User: The target is a bacterial acyl carrier protein: MQEKLLDIINSIKRNKFEDQFLELKPEQQLREDLNFDSFDLAELTVKIEEEFGVDIFEDGLVNSVHEIYAKL
The starting antibody Fv, numbered sequentially along its heavy (H:) and light (L:) chains, is: VH: QVQLVQSGAEVKKPGASVKVSCKASGYLLKSYTIHWVRQAPGQGLEWIGKIKSSDSETHFNQKFEDRATLTVDRSTSTVYMELSSLRSEDTAVYYCAKERMLTLPYWGQGTTVTVSS VL: DIQMTQSPSSLSASVGDRVTITCRTSGNINGVLAWYQQKPGKAPKLLIYNAVVLQDAVPSRFSGSGSGTDYTLTISSLQPEDFATYYCQHIDRYSLTFGGGTKVEIK

The predicted pose of the binder on its target:
């Protein structure tokens, strides 16, 4: 679960030629800490849906790693 | 890949109720949220409310909160919208739409409800 | 709750024109905004989500921009099939709001 989410996030970082993470911390914010823009968030959501079968935004906007975990 | 098929047109008198069905097929997820949106002739889009299939949690536009009821039959993947105490201004096309990623990419074909004396 | 003010309410344009439609919100919506196209007798069709992301199969002449409370839909070179009514939309956990619509007519 956490390893698969890390892989998804790092795939987005690789496509942007940005540094990858060794681990994710629950408090990390998607925009401010992961540097995700609206395009990245759309890609993230699609990849999470494919991997986990969940639309993480069904209950509203999520902004942090722990909020993603709470939906998985 | 998701299709929403709605029940047929309705003609009602003021004071009556109408119940419109919306059957979802081709769904990929265990939980899905269906919105209801209406459009009076020559007017814009007006949100009525939504229902989450997994727990039947509902939220409504305050304008409709006292008259609208949303229900879901999970075994048939069918959502129902009931609007009571109909008035002539409720004459509209009623749409169901399935939410995905904070937007509505999938829409039913619409159901015309006509309220007249 | 968030109010959506869409402008203009209508406009006339020629094929090939650059068309700009704006949506202003009563509070910051953090880019949670979609644009729809609707033709008479049809359900709305999603064009853009997350303010800037094109939905699949939408022509690249459509683009979205903006942040905070001010958002824009642009059609870079208007085509005959683009004459329609356009709506912006915001959604959160509790509610969904549409803008009032912009009717794009042929000049």

Advisor: Structures and outcomes here are computed rather than measured, with each binding change reflecting how a structure prediction model rates that variant's interface.

User: What does H:Leu29→Pro/H:Ser31→Arg/H:Met101→Leu/L:Asn50→Phe do?

Advisor: On the target, whose residues carry no prefix, H:Leu29 lies against Glu49, Gly53 and Asp55, and H:Met101 against Thr45 and Val46. H:Ser31 hydrogen-bonds to Glu58, and L:Asn50 to the Ser38 backbone. The design is a poorer predicted binder. L:Phe50 reaches Leu41, Ala42 and Phe57, but H:Pro29 only grazes Gly53, H:Leu101 loses Val46, and H:Ser31 and H:Tyr32 no longer supply bonds to Glu58. These losses probably outweigh the new packing.

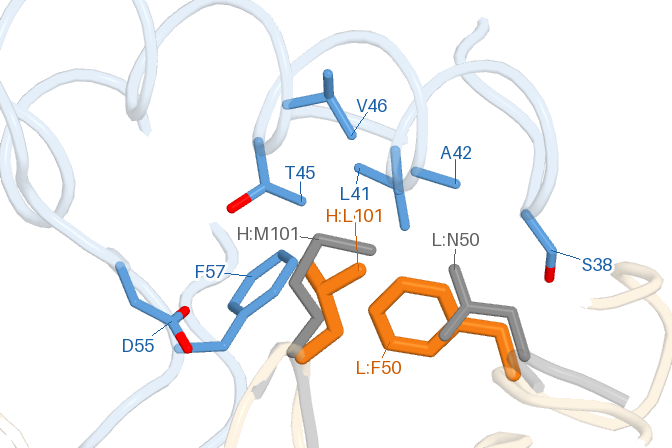
H:Met101→Leu/L:Asn50→Phe near Ser38, Ala42 and Thr45, with old side chains gray, new ones orange and target residues blue. The close-ups each come from a single predicted structure, whose polar contacts are dashed; the discussion ignores those that don't recur across predictions.

User: What about L:Arg93→Glu? This CDR-L3 arginine forms a salt bridge with Asp59 and bonds to its backbone, though it also sits near Lys71.

Advisor: The edit is predicted to be strongly deleterious, leaving no reliable binding pose. In this setting, replacing a salt bridge with like charges may be responsible.

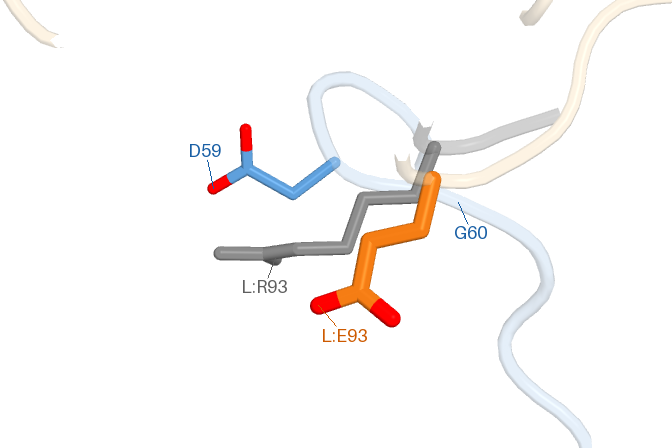
L:Arg93→Glu beside Asp59 and Gly60.

User: And L:Tyr49→Phe, at a framework position resting against Ala42?

Advisor: This gives a better predicted binder and becomes the current lead. The ring still meets Ala42, so the contacts don't explain the gain, although shedding a hydroxyl may suit that nonpolar neighbor.

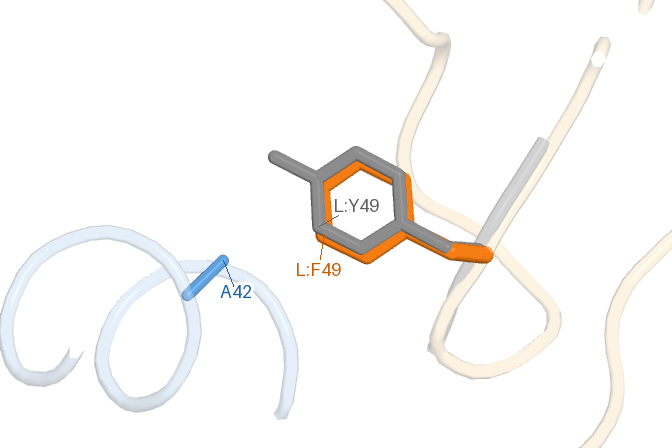
L:Tyr49→Phe beside Ala42.

User: How does the lead take H:Thr33→Arg/L:Asn30→Pro/L:Phe49→Leu/L:Val53→Trp?

Advisor: H:Thr33 holds Glu58 through backbone and side-chain hydrogen bonds, L:Asn30 brushes Arg31, L:Phe49 covers Ala42, and L:Val53 meets Ser38 and Phe39. The result is a much poorer predicted binder that the model cannot place reliably. Arginine and tryptophan may crowd sites that suit small residues, but no edit is isolated.

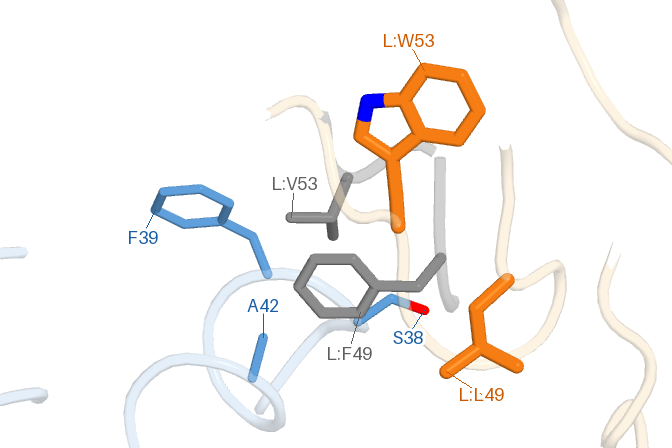
L:Val53→Trp/L:Phe49→Leu near Ser38, Phe39 and Ala42.

User: What happens with H:Tyr27→Asn/H:Arg100→Tyr/H:Met101→Ala/L:Arg93→Tyr?

Advisor: H:Tyr27 skims Glu49, H:Arg100 forms a salt bridge with it, H:Met101 spreads over Ala42, Thr45 and Val46, and L:Arg93 leans on Asp59. The combination is predicted to be deleterious. H:Tyr100 hydrogen-bonds to Glu49 and touches Thr45 and Asp55, L:Tyr93 stays on Asp59, and H:Asn27 has no lasting contact. H:Ala101 keeps only the backbone bond to Asp55. Losing both the charge pair and methionine's cover of the helix is a plausible cost.

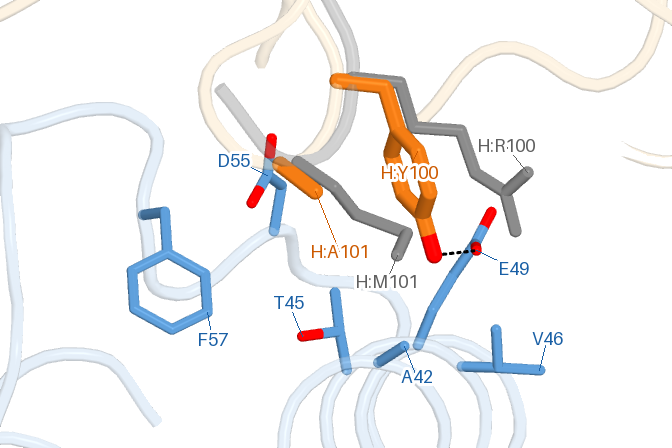
H:Met101→Ala/H:Arg100→Tyr near Thr45, Val46, Glu49 and Asp55.

User: How about H:Leu29→Phe/H:Tyr32→Gln in CDR-H1? The leucine nestles against Glu49, Gly53, Val54 and Asp55, and the tyrosine has a backbone hydrogen bond to Glu58.

Advisor: This is a far poorer predicted binder, with no dependable pose. A rigid ring may fit leucine's site badly, or the tyrosine may help shape the loop for its backbone bond.

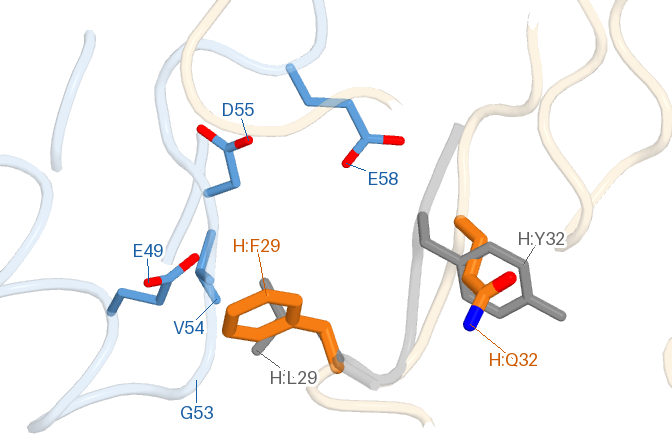
H:Leu29→Phe/H:Tyr32→Gln near Glu49, Gly53, Asp55 and Glu58.

User: What does H:Leu102→Tyr do? That CDR-H3 leucine sits against Phe57, Gly60 and Leu61.

Advisor: It is predicted to be highly deleterious, and the docking becomes uncertain. This largely nonpolar stretch of target loop probably accommodates leucine's shape better than a long ring with a polar tip.

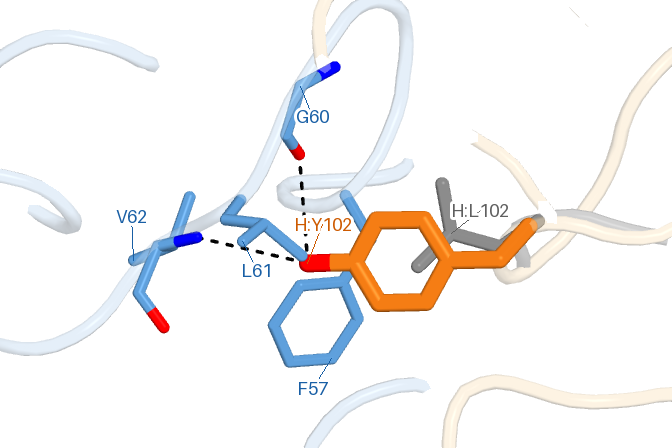
H:Leu102→Tyr near Phe57, Gly60, Leu61 and Val62.

User: And H:Leu102→Ile, against the same residues?

Advisor: That too is a much poorer predicted binder without a trustworthy pose. Isoleucine matches leucine in size and hydrophobicity but branches closer to the backbone, which suggests that exact shape matters here.

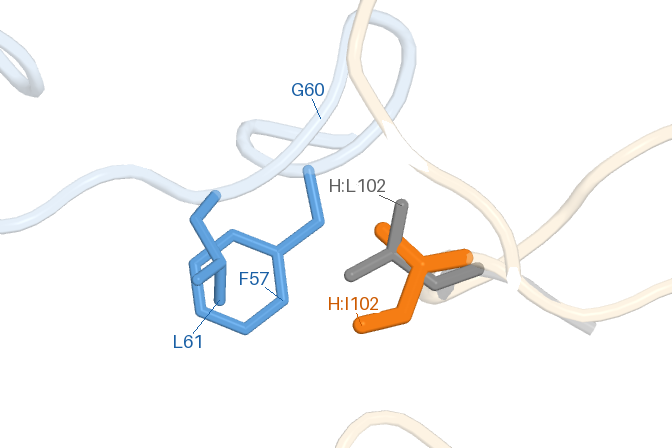
H:Leu102→Ile near Phe57, Gly60 and Leu61.

User: What comes of H:Ser31→Ala/H:Arg100→Tyr? The serine hydrogen-bonds to Glu58, and the arginine pairs with Glu49.

Advisor: The pair is predicted to be severely deleterious, and the model finds no convincing arrangement. Alanine lacks the hydroxyl and tyrosine the charge, so the hold on both glutamates may weaken. An earlier design with H:Tyr100 kept its pose, which hints that the serine matters, though the other edits differ.

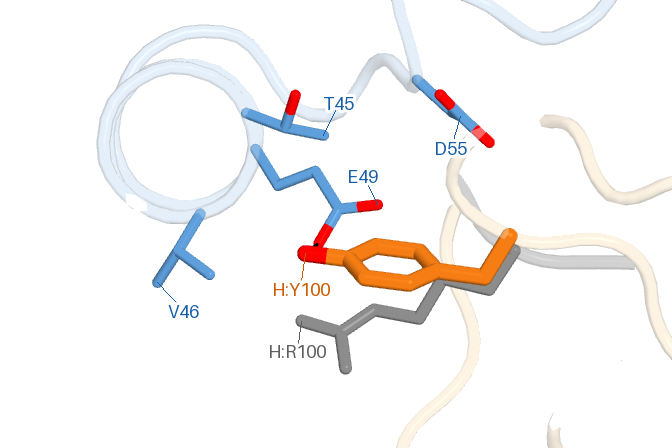
H:Arg100→Tyr near Thr45, Val46, Glu49 and Asp55.

User: What about H:Tyr27→Trp/H:Ser31→Asn/H:Tyr32→Phe/L:Phe49→Leu? H:Tyr27 grazes Glu49, H:Ser31 and the H:Tyr32 backbone bond to Glu58, and L:Phe49 rests on Ala42.

Advisor: The design is a far poorer predicted binder, and its placement is unclear. Even these fairly conservative edits might distort CDR-H1 around Glu58, but losing the ring over Ala42 could also contribute.

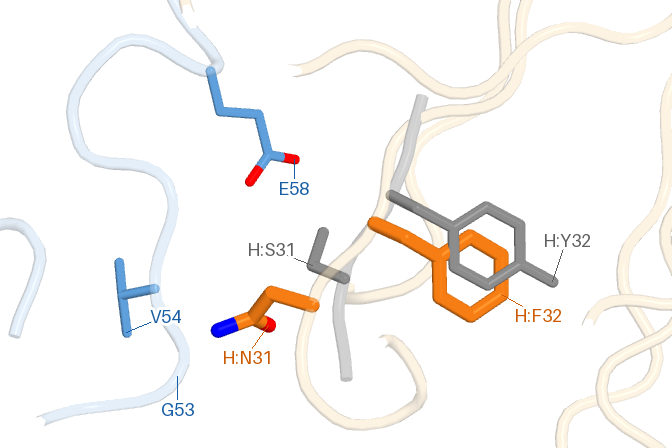
H:Ser31→Asn/H:Tyr32→Phe near Gly53, Val54 and Glu58.

User: How does H:Lys52→Arg/H:Arg100→Leu fare? The CDR-H2 lysine lies along Glu58 and forms a salt bridge with Asp59, while the arginine forms one with Glu49.

Advisor: These edits are predicted to be strongly deleterious. H:Arg52 keeps the Asp59 bridge but leaves Glu58. H:Leu100 touches Thr45, Val46, Glu49 and Asp55 with no charge to offer. H:Tyr27 gains a bond to Glu49, while H:Leu29 loses Gly53, Val54 and Asp55. The new contacts apparently cannot make up for the lost salt bridge and loop packing.

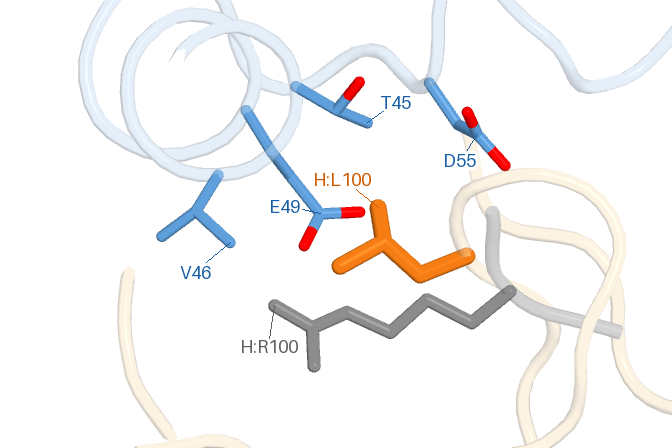
H:Arg100→Leu near Thr45, Val46, Glu49 and Asp55.

User: And H:Leu29→Ser/L:Arg93→Leu? H:Leu29 spans Glu49 and Gly53 through Asp55, and L:Arg93 touches Asp59.

Advisor: A much poorer predicted binder results, with no well-defined pose. Serine is probably too small to fill leucine's place, and a nonpolar residue beside Asp59 may add to the cost.

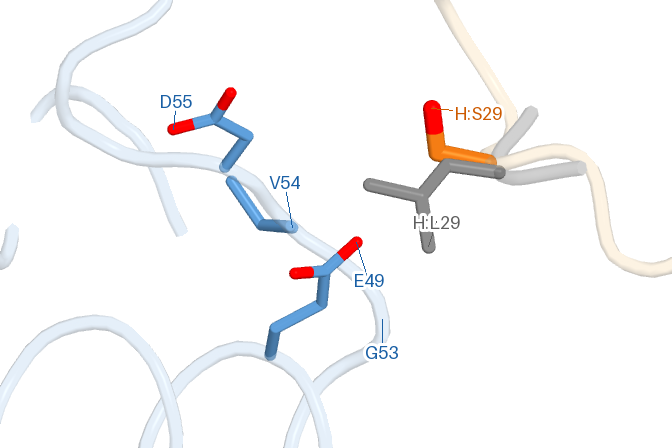
H:Leu29→Ser near Glu49, Gly53, Val54 and Asp55.

User: What happens with H:Leu29→His/H:Tyr32→His/H:Lys52→His/H:Met101→Ser?

Advisor: H:Leu29 covers the patch around Gly53, the H:Tyr32 backbone bonds to Glu58, H:Lys52 pairs with Asp59, and H:Met101 lies on the helix at Ala42, Thr45 and Val46. The set is predicted to be highly deleterious, and no credible pose emerges. Mostly neutral histidine is a weak substitute for lysine, and hydrophobic side chains turn polar at 29 and 101, so several causes are possible.

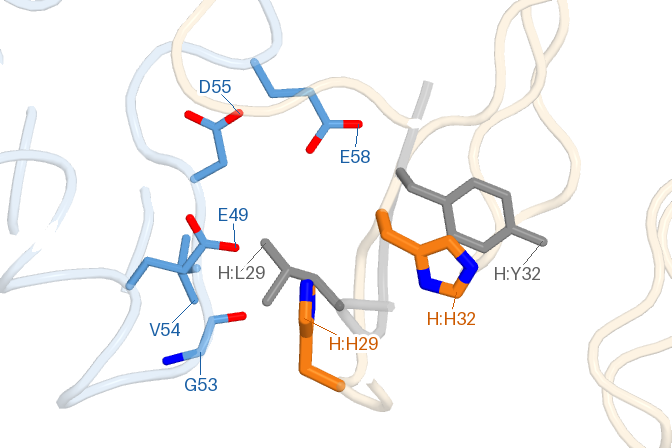
H:Leu29→His/H:Tyr32→His near Glu49, Gly53, Asp55 and Glu58.

User: What does L:Gly31→Glu/L:Asn50→Gln do? The glycine has no lasting target contact, and the asparagine bonds to the Ser38 backbone.

Advisor: It makes a better predicted binder, and both edits join the current lead. L:Glu31 hydrogen-bonds to Ser38, while L:Gln50 only brushes Arg31 and Ser38. L:Val53 loses contact with Ser38, and H:Glu57 is no longer close to the like-charged Asp59. The new bond and reduced repulsion may both help, but neither edit can be credited alone.

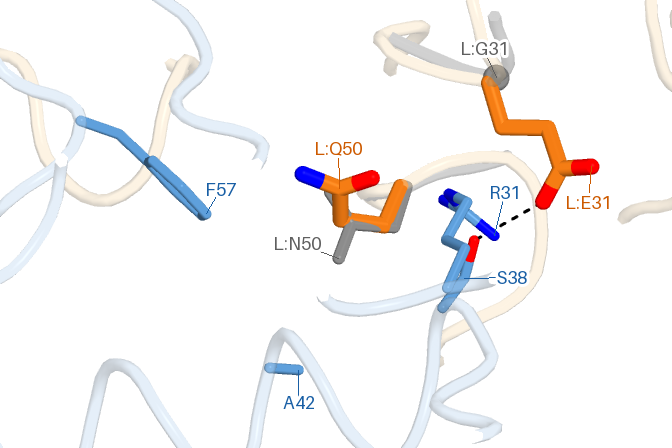
L:Asn50→Gln/L:Gly31→Glu near Arg31, Ser38, Ala42 and Phe57.

User: How about H:Leu29→Met/H:Ser31→Ile/H:Tyr32→Lys/H:Leu102→Phe? H:Leu29 lies by Gly53, H:Ser31 and H:Tyr32 bond to Glu58, and H:Leu102 meets Phe57, Gly60 and Leu61.

Advisor: This is a far poorer predicted binder that cannot be docked with confidence. Isoleucine cannot replace serine's hydrogen bond, and phenylalanine may misfit at 102, as tyrosine and isoleucine seem to.

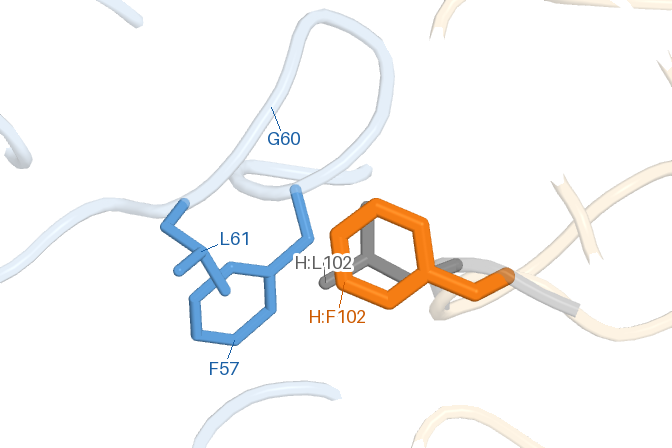
H:Leu102→Phe near Phe57, Gly60 and Leu61.

User: What about H:Leu29→Ser alone, where leucine contacts Glu49, Gly53, Val54 and Asp55?

Advisor: By itself it is predicted to be strongly deleterious. Serine just grazes Gly53, and both H:Tyr32 and H:Thr33 lose their backbone bonds to Glu58. The leucine therefore seems to brace CDR-H1 against the target as well as supplying its own packing.

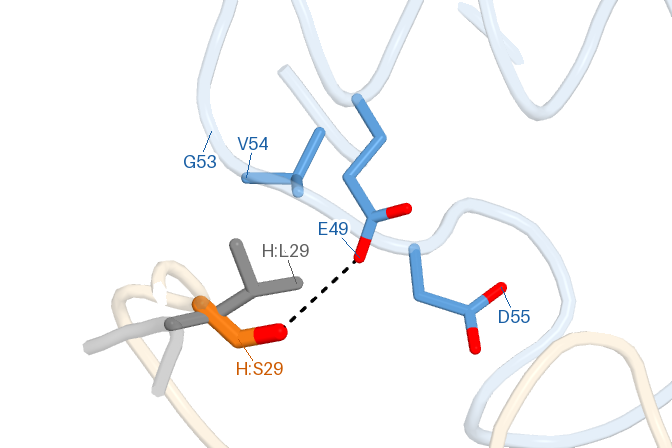
H:Leu29→Ser beside Glu49, Gly53, Val54 and Asp55.

User: What comes of H:Glu99→Asn/H:Thr103→Ser/L:Arg93→Glu/L:Leu96→Ala? H:Glu99 lightly touches Asp55, Phe57 and Glu58, L:Arg93 leans on Asp59, and the others make no lasting target contact.

Advisor: Together they are predicted to be beneficial, and all carry into the current lead. H:Asn99 skims Asp55 and Glu58, L:Glu93 rests on Asp59, and H:Ser103 and L:Ala96 stay off the target. H:Met101 trades Val46 for Ala42, and L:Asn30 gains Leu61. Removing a negative charge near Asp55 and Glu58 may help, though no edit is isolated. L:Arg93→Glu alone was very costly in the starting design's prediction, but this time the arginine has no salt bridge to lose, so its effect seems to depend on context.

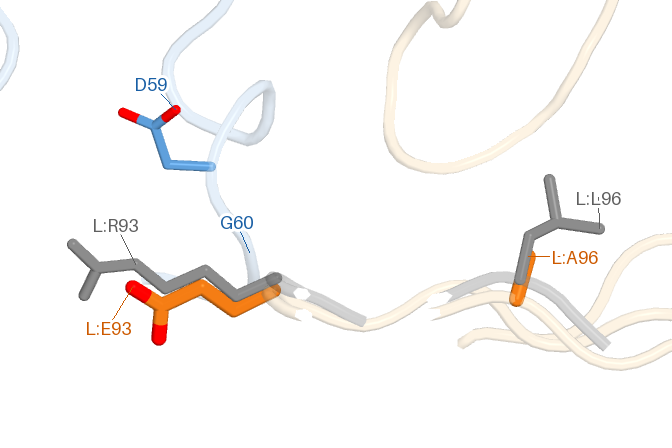
L:Arg93→Glu/L:Leu96→Ala near Asp59 and Gly60.

User: And L:Phe49→Tyr/L:Gln50→Asn/L:Val53→Ile/L:Glu93→Asn?

Advisor: L:Phe49 covers Ala42, L:Gln50 brushes Arg31, Ser38 and Leu41, L:Val53 meets Phe39 and Ala42, and L:Glu93 touches Asp59. The design is a much poorer predicted binder. L:Tyr49, L:Asn50 and L:Asn93 make only glancing contacts, and L:Ile53 keeps Phe39 but loses Ala42. Looser packing around Ala42 is a likely contributor, consistent with the earlier preference for L:Phe49.

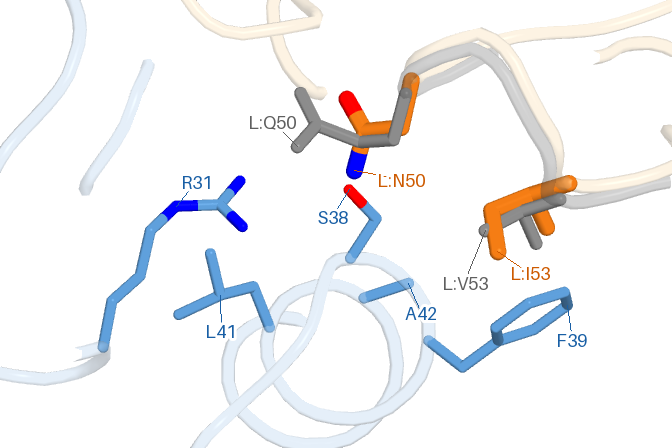
L:Val53→Ile/L:Gln50→Asn near Ser38, Phe39, Leu41 and Ala42.

User: Which design is best overall?

Advisor: It is the current lead, a far better predicted binder than the start, with a confidently modelled interface. It carries H:Glu99→Asn/H:Thr103→Ser/L:Gly31→Glu/L:Tyr49→Phe/L:Asn50→Gln/L:Arg93→Glu/L:Leu96→Ala.

Its sequence is: VH: QVQLVQSGAEVKKPGASVKVSCKASGYLLKSYTIHWVRQAPGQGLEWIGKIKSSDSETHFNQKFEDRATLTVDRSTSTVYMELSSLRSEDTAVYYCAKNRMLSLPYWGQGTTVTVSS VL: DIQMTQSPSSLSASVGDRVTITCRTSGNINEVLAWYQQKPGKAPKLLIFQAVVLQDAVPSRFSGSGSGTDYTLTISSLQPEDFATYYCQHIDEYSATFGGGTKVEIK

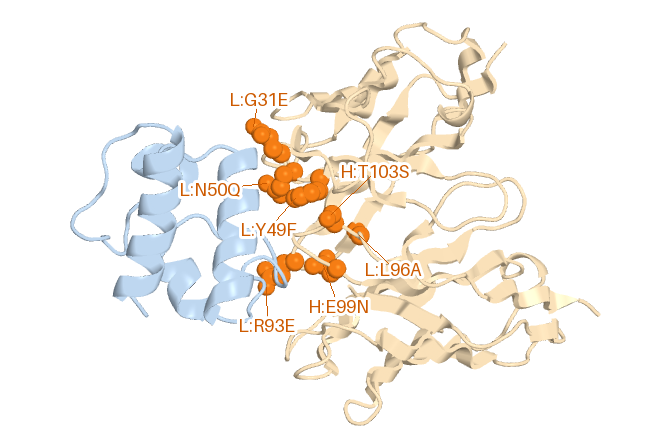
The final complex, with the target pale blue, the binder pale orange and side chains that differ from the start as orange spheres.

User: What does this target want from a binder?

Advisor: The predictions favor closely fitting hydrophobic residues alongside polar partners for the target's acidic groups. The clearest evidence, from single edits, is for leucine at H:29 beside Gly53 through Asp55, leucine at H:102 against Phe57, Gly60 and Leu61, and phenylalanine at L:49 over Ala42.

Contacts and combined edits also support the small hydroxyl residues H:Ser31 and H:Thr33, with the H:Tyr32 backbone, around Glu58, and the positive charges of H:Lys52 at Asp59 and H:Arg100 at Glu49. H:Met101 and L:Val53 supply nonpolar cover for the target helix, and L:Glu31 offers Ser38 a hydrogen-bond acceptor. A neutral H:99 may help, while the choice at L:93 appears to depend on its surroundings.

The predictions argue against shrinking H:29, changing the shape of H:102, disturbing the bonds to Glu58, or giving up the Glu49 salt bridge for extra packing.